# Side-chain requirements for binding a Cro/C1-type helix-turn-helix domain

A phenylalanine on one of the target's helices stands out in this site, since residues from a helix, a loop and a strand of the starting binder all converge on its ring. The target is a Cro/C1-type HTH DNA-binding domain-containing protein from Prolixibacteraceae, and the binder is an 81-residue miniprotein. All structures and effects described here come from a predictive model, and real binding may differ.

Target: MKQIWTMKEAENWREIQRDLPAVIKLSNKPQSEICRRSGISSSHFNHILKTPSRMKPKHFVAIFRAIVEVDNFERVKQQSDG

Starting binder: MKIKYQFIVERDGEYFNVEIKKSNGKVIKITRVKSVEEFEKELEKENLSPKELRLIKFLAKRLIKFAEFLGFVKIEFRVEQ

The predicted pose of the binder on its target:
């Protein structure tokens, strides 16, 4: 049975799982805000932080969207056109 | 709340463009890199302190990989104090 991911993709996913808690901490966003934006319950979010290897990609998508500030296709308007 | 760094990571096909704005107004633009290793080589030209270099390397690497994994075209991440 084939995995849907390549070996490289699987390794990248493991690194994401390992590293996401540190990135969350650096965002300095309250857990309540991350949970509200991501739609993940506080208890599930805590479980993911305690055991990141059990996080599914859909949880990662929701959490990462909650801690980054840009939408998909637009430039940040406040930068000069230099 | 004070923003110490603003990271903008943009994917352009096989390339990444990374812009880092510091609170002192300095802007680091590193464009058309194909890998984290290439980005790190260019970043070392900026004469950053060891502490600052380590933080920027840590974050930029993860932001690049996260955006790549998710297929996001452009993200902004703010490090606040």
């Amino acid at each position: 049975m084939k995995q849907i991911w390549t070996m490289k993709e699987a390794e990248n996913w493991r690194e994401i799982q390992r590293d996401l808690p540190a990135v969350i901490k650096l965002s300095n966003k309250p857990q309540s805000e991350i949970c509200r934006r991501s739609g993940i319950s506080s208890s599930h979010f805590n479980h993911i932080l305690k055991t990141p290897s059990r996080m599914k990609p859909k949880h990662f998508v929701a959490i990462f969207r909650a801690i980054v500030e840009v939408d998909n296709f637009e430039r940040v308007k406040q930068q000069s056109d230099g | 709340m004070k923003i110490k760094y603003q990271f903008i990571v943009e994917r352009d096909g096989e390339y990444f463009n990374v812009e880092i704005k510091k609170s002192n107004g300095k802007v680091i633009k590193i464009t058309r890199v194909k890998s984290v290793e290439e980005f790190e080589k260019e970043l070392e030209k900026e004469n950053l302190s060891p502490k600052e270099l380590r933080l920027i390397k840590f974050l930029a690497k993860r932001l690049i990989k996260f955006a790549e994994f998710l297929g996001f075209v452009k993200i902004e991440f703010r490090v606040e104090q």

That phenylalanine is target F64. The binder's second helix lies against the target's helices, while its fourth strand runs beside the target loop spanning V68 to D71. Mutations are always in the binder, and each mutant is built from and compared with the incumbent, the best design so far.

## F66L and F69A

With F66L and F69A, predicted binding drops sharply. Binder F66 ordinarily rests against target I16, D19, L20, V23, F60 and F64, and binder F69 against target W5, W13, I16 and F60. The mutant has no reliable pose, plausibly because smaller side chains leave this largely hydrophobic surface underfilled.

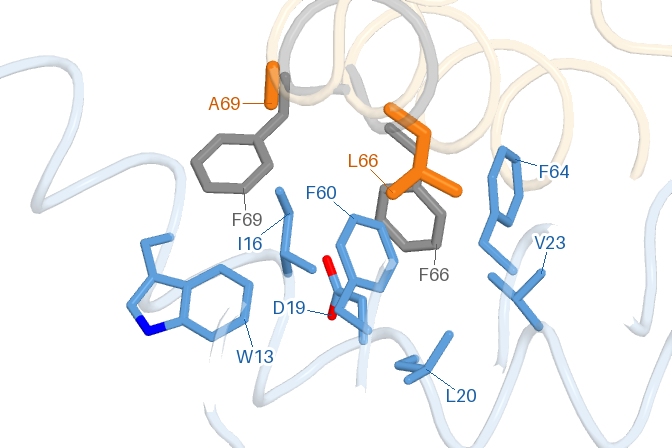
F66L and F69A overlaid on the earlier pose near target W13, I16, F60 and F64, with old side chains gray, new ones orange and target residues blue. In every panel, a dashed line is a polar contact in that particular model; the text counts only contacts that most of the models share.

## I8L and I75R

I8L with I75R makes for a worse predicted binder. Binder I8 has no consistent target contact, whereas binder I75 lies against target F64 and V70. Placing a charge there may be costly, but the model settles on no pose that would show it.

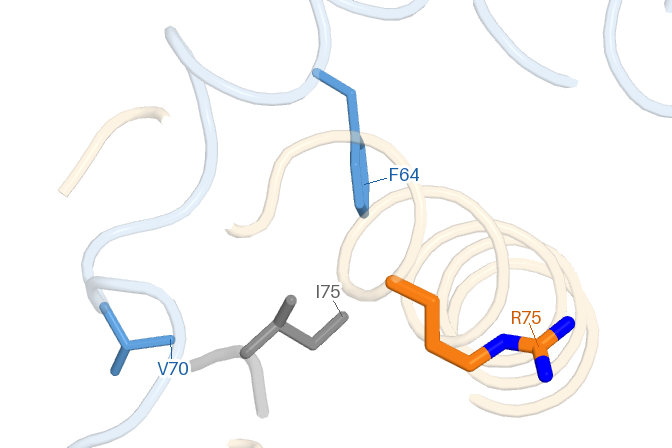
I75R overlaid on the earlier pose beside target F64 and V70.

## K74Y and I75V

For the K74Y and I75V mutant, modelled association is strongly disfavored relative to the incumbent, and the pose is uncertain. Binder K74 only grazes target V70 and D71, and valine shortens the side chain facing target F64. These modest contacts do not explain so large a loss.

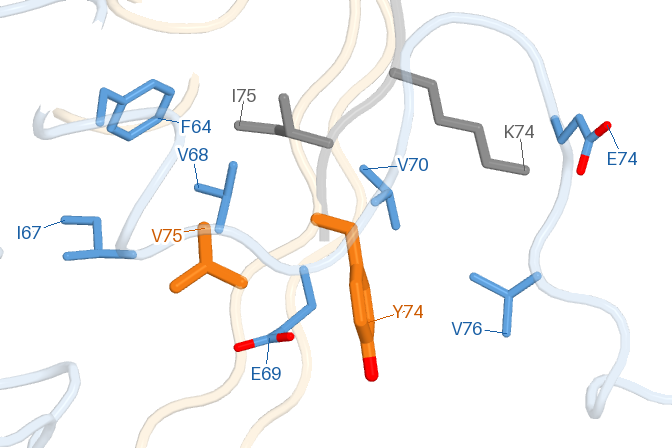
K74Y and I75V overlaid on the earlier pose near target F64, E69 and V70.

## L59Y and F66V

As a result of L59Y and F66V, predicted affinity decreases steeply, again without a dependable pose. Tyrosine may crowd target L26, which binder L59 contacts, while valine probably cannot span the surface that binder F66 covers.

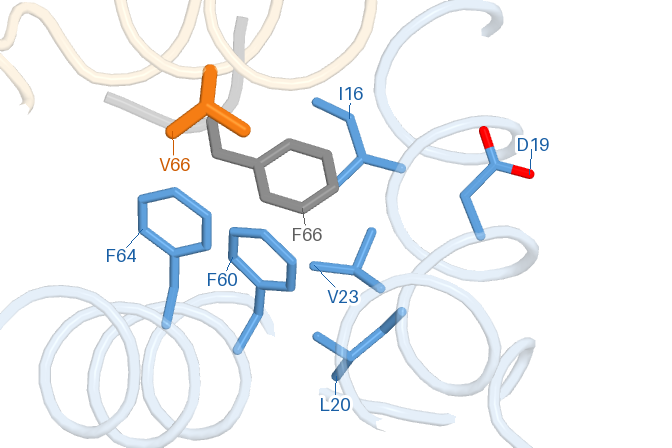
F66V among target I16, L20, V23, F60 and F64.

## I75M and R78N

I75M with R78N seems not to matter for predicted binding. Binder methionine 75 keeps the contact with target F64 but loses target V70, and binder position 78 stays peripheral. Binder E76 gains packing against target E69. Position 75 apparently tolerates another hydrophobic shape.

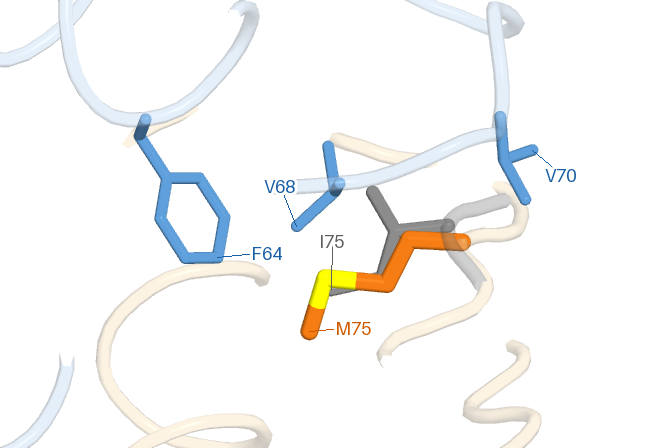
I75M beside target F64, V68 and V70.

## L63V and F69V

With L63V and F69V, predicted binding goes down. Binder valine 63 still meets target F64. Binder valine 69 retains target W5 and W13 and gains a backbone hydrogen bond to W5, but loses I16 and F60. The pose shifts, suggesting that the larger side chains help seat the helix.

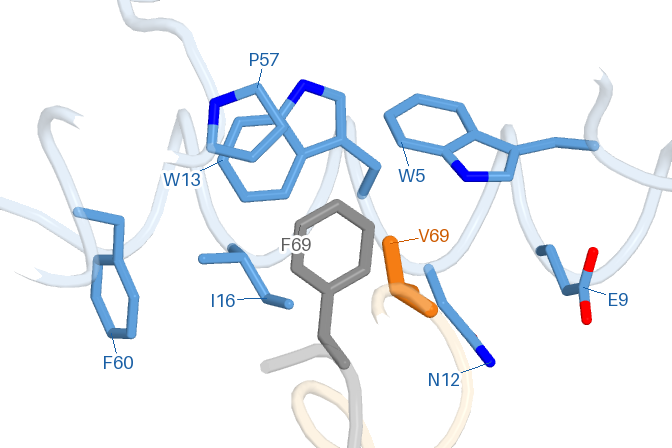
F69V near target W5, W13, I16 and F60.

## A67S and E76K

A67S with E76K makes for a better predicted binder, which becomes the incumbent. Binder position 67 only brushes target F64, before and after. Binder position 76 keeps its backbone hydrogen bond to target E69, and the lysine adds packing and a salt bridge there. Replacing like charges with opposite ones is the likely benefit, although the mutations are not tested separately.

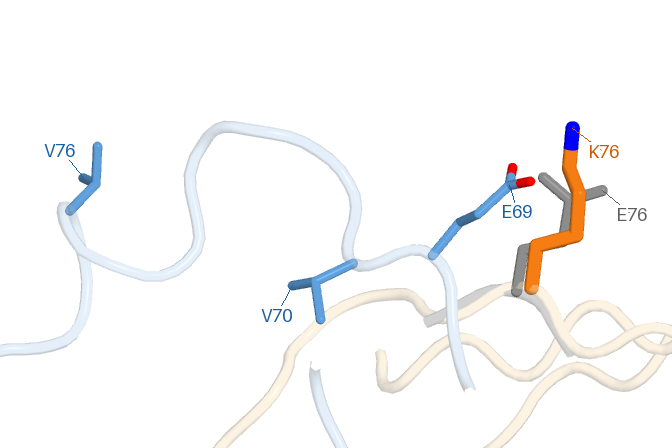
E76K beside target E69 and V70.

## F69H and K74R

With F69H and K74R, modelled association is disfavored relative to the incumbent. Binder K74 now has a backbone hydrogen bond, packing and a salt bridge with target D71, all of which arginine preserves. The smaller, more polar histidine at binder position 69 keeps target I16 and F60 but loses W5 and W13, making it the likelier cause.

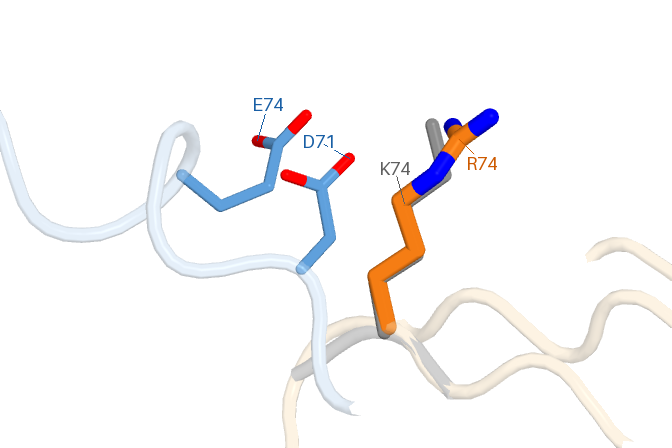
K74R beside target D71 and E74.

## R62Y and F69L

As a result of R62Y and F69L, predicted affinity decreases greatly. Binder tyrosine 62 avoids the nearby like charge of target R18, but exchanges a salt bridge to target D19 for a hydrogen bond. Binder leucine 69 scarcely reaches target W13, I16 and F60. Either loss could contribute.

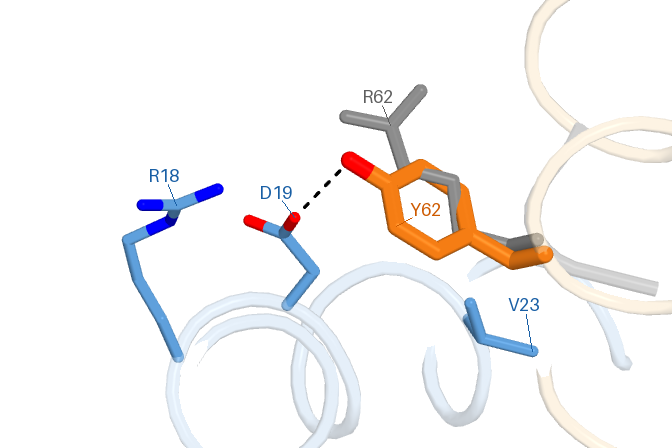
R62Y near target R18, D19 and V23.

## K74Y and E80Q

K74Y with E80Q seems to help predicted binding, and both are carried forward. Binder tyrosine 74 rests against target D71 without the lysine's salt bridge or backbone hydrogen bond, while binder glutamine 80 only skims target L26 to K29. The contacts leave the gain unexplained. K74Y fared badly alongside I75V earlier, so context evidently matters.

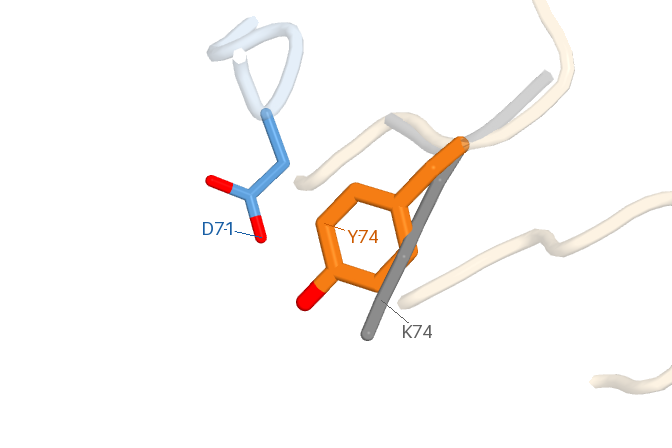
K74Y beside target D71.

## F72V and F77I

With F72V and F77I, predicted binding falls. Binder position 72 gives up target F64, R65 and V70. Binder position 77 keeps target V68 but loses V23, S27 and I67. The branched replacements appear too short to cover what the rings do.

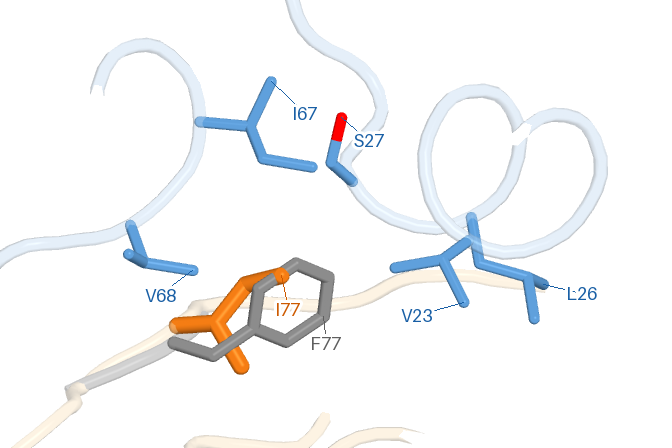
F77I near target V23, S27, I67 and V68.

## F72E and R78D

F72E with R78D makes for a much worse predicted binder. Binder glutamate 72 gains a salt bridge to target R65 but leaves target F64. Binder R78 pairs with target E69 in the incumbent, and aspartate abolishes that bridge. The new ion pair apparently cannot repay these losses.

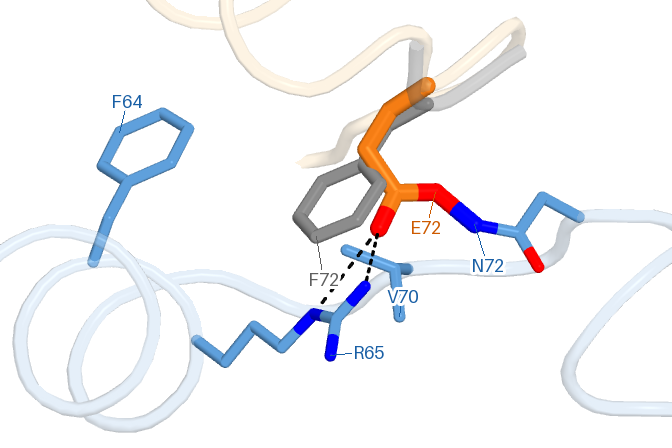
F72E near target F64, R65 and V70.

## F66D and Q80M

For the F66D and Q80M mutant, modelled association is heavily disfavored, and no credible pose emerges. Binder Q80 is marginal to the interface, so suspicion falls on binder aspartate 66, which would put a charge among hydrophobic residues and close to the acidic target D19.

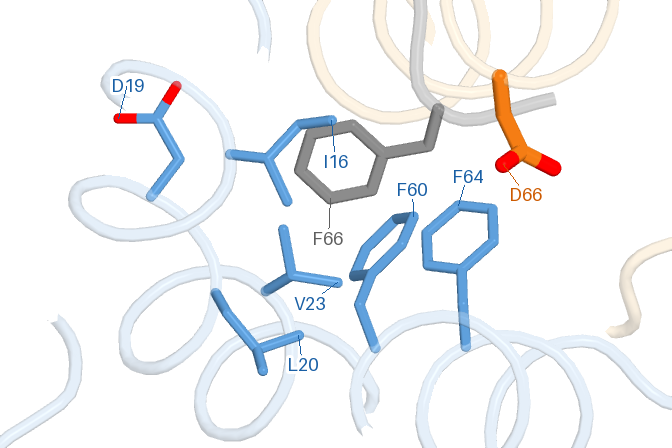
F66D amid target I16, D19, L20, V23, F60 and F64.

## F58I and Y74M

As a result of F58I and Y74M, predicted affinity decreases markedly. Binder position 58 loses its hold on target A22 and L26, and binder position 74 leaves target D71 to graze E69 and V70. Aromatic reach may matter at either end of the interface.

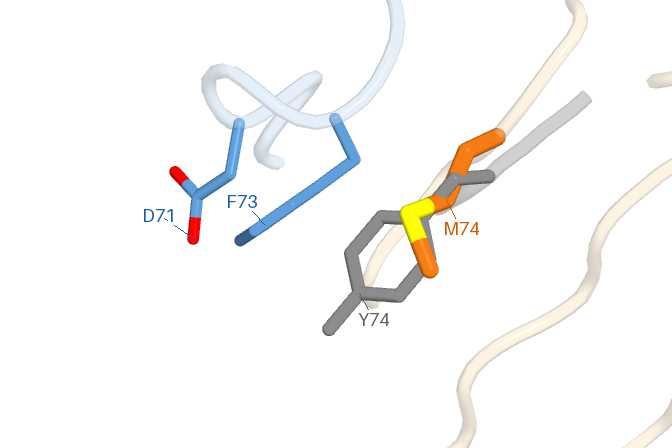
Y74M near target D71 and F73.

## F69Y and L70V

F69Y with L70V seems to hurt predicted binding badly. Binder tyrosine 69 trades target W5 for V61, and binder valine 70 leaves target F60 and V61, touching F64 and R65. The pose shifts, pulling binder L55 and F58 off target L26. The added hydroxyl may fit poorly, although valine could also disturb the helix.

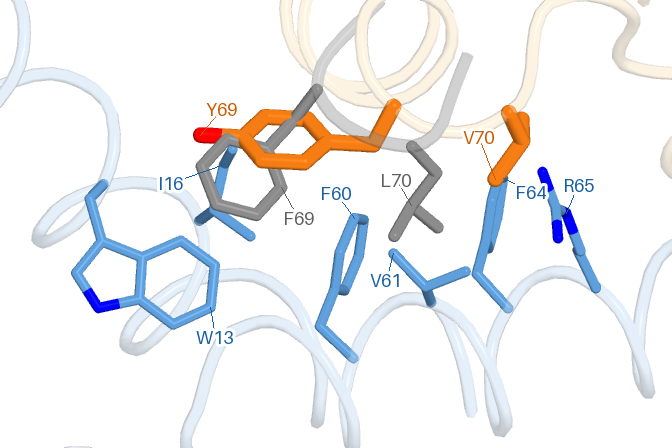
F69Y and L70V near target W13, F60, V61 and F64, with the old binder overlaid on the new pose.

## R62G and R78Y

With R62G and R78Y, predicted binding goes far down. Binder glycine 62 loses the salt bridge to target D19 and the packing on V23, and may loosen the helix. Binder tyrosine 78 lies against target E69 but cannot pair with its charge.

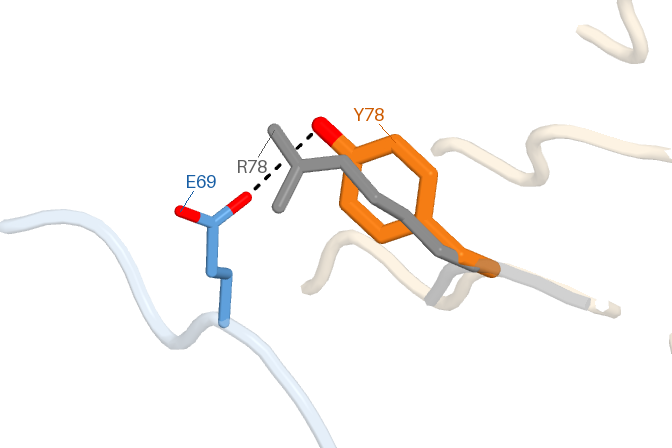
R78Y beside target E69.

## L70A and I75V

L70A with I75V makes for a better predicted binder, and both are retained. Binder alanine 70 largely withdraws from target F60, V61 and F64, while binder valine 75 keeps target F64 and V68. Binder F69, F72 and F77 newly reach target P57, V61 and L26, respectively. Trimming may let these rings settle closer, although valine at position 70 brought no such benefit in its pairing.

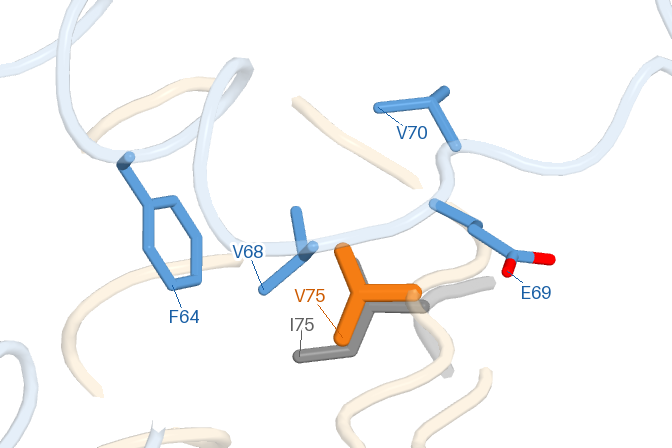
I75V near target F64, V68, E69 and V70.

## The resulting design

The best design carries A67S, L70A, K74Y, I75V, E76K and E80Q. It is predicted to bind far better than the starting design, with a confidently modelled interface.

Final binder: MKIKYQFIVERDGEYFNVEIKKSNGKVIKITRVKSVEEFEKELEKENLSPKELRLIKFLAKRLIKFSEFAGFVYVKFRVQQ

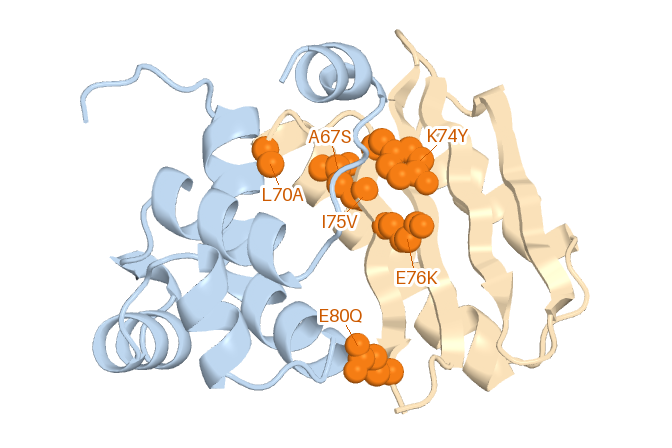
The final complex, with the target pale blue, the binder pale orange and side chains that differ from the start as orange spheres.

## What the target wants

The predictions favor phenylalanine at binder position 66, over target I16, L20, V23, F60 and F64, and at position 69, against target W5, W13, I16 and F60. Every mutant replacing either fares worse. Binder F58, F72 and F77 extend this aromatic coverage toward target L26, F64 and I67. Beside the rings, compact residues suit the final design, with alanine at binder position 70 and valine at 75.

Around this core, the predictions favor positive charges facing the target's acids: binder R62 at target D19, K65 at E15, and K76 and R78 at E69. In the final model, R78 supplies that last salt bridge while K76 pairs backbone to backbone. Binder Y74 lies against target D71.

Because mutations come in pairs, individual preferences remain inferences. Taken together, the predictions argue against shrinking the phenylalanines, putting charges on the hydrophobic face, and removing the arginines that pair with target D19 and E69.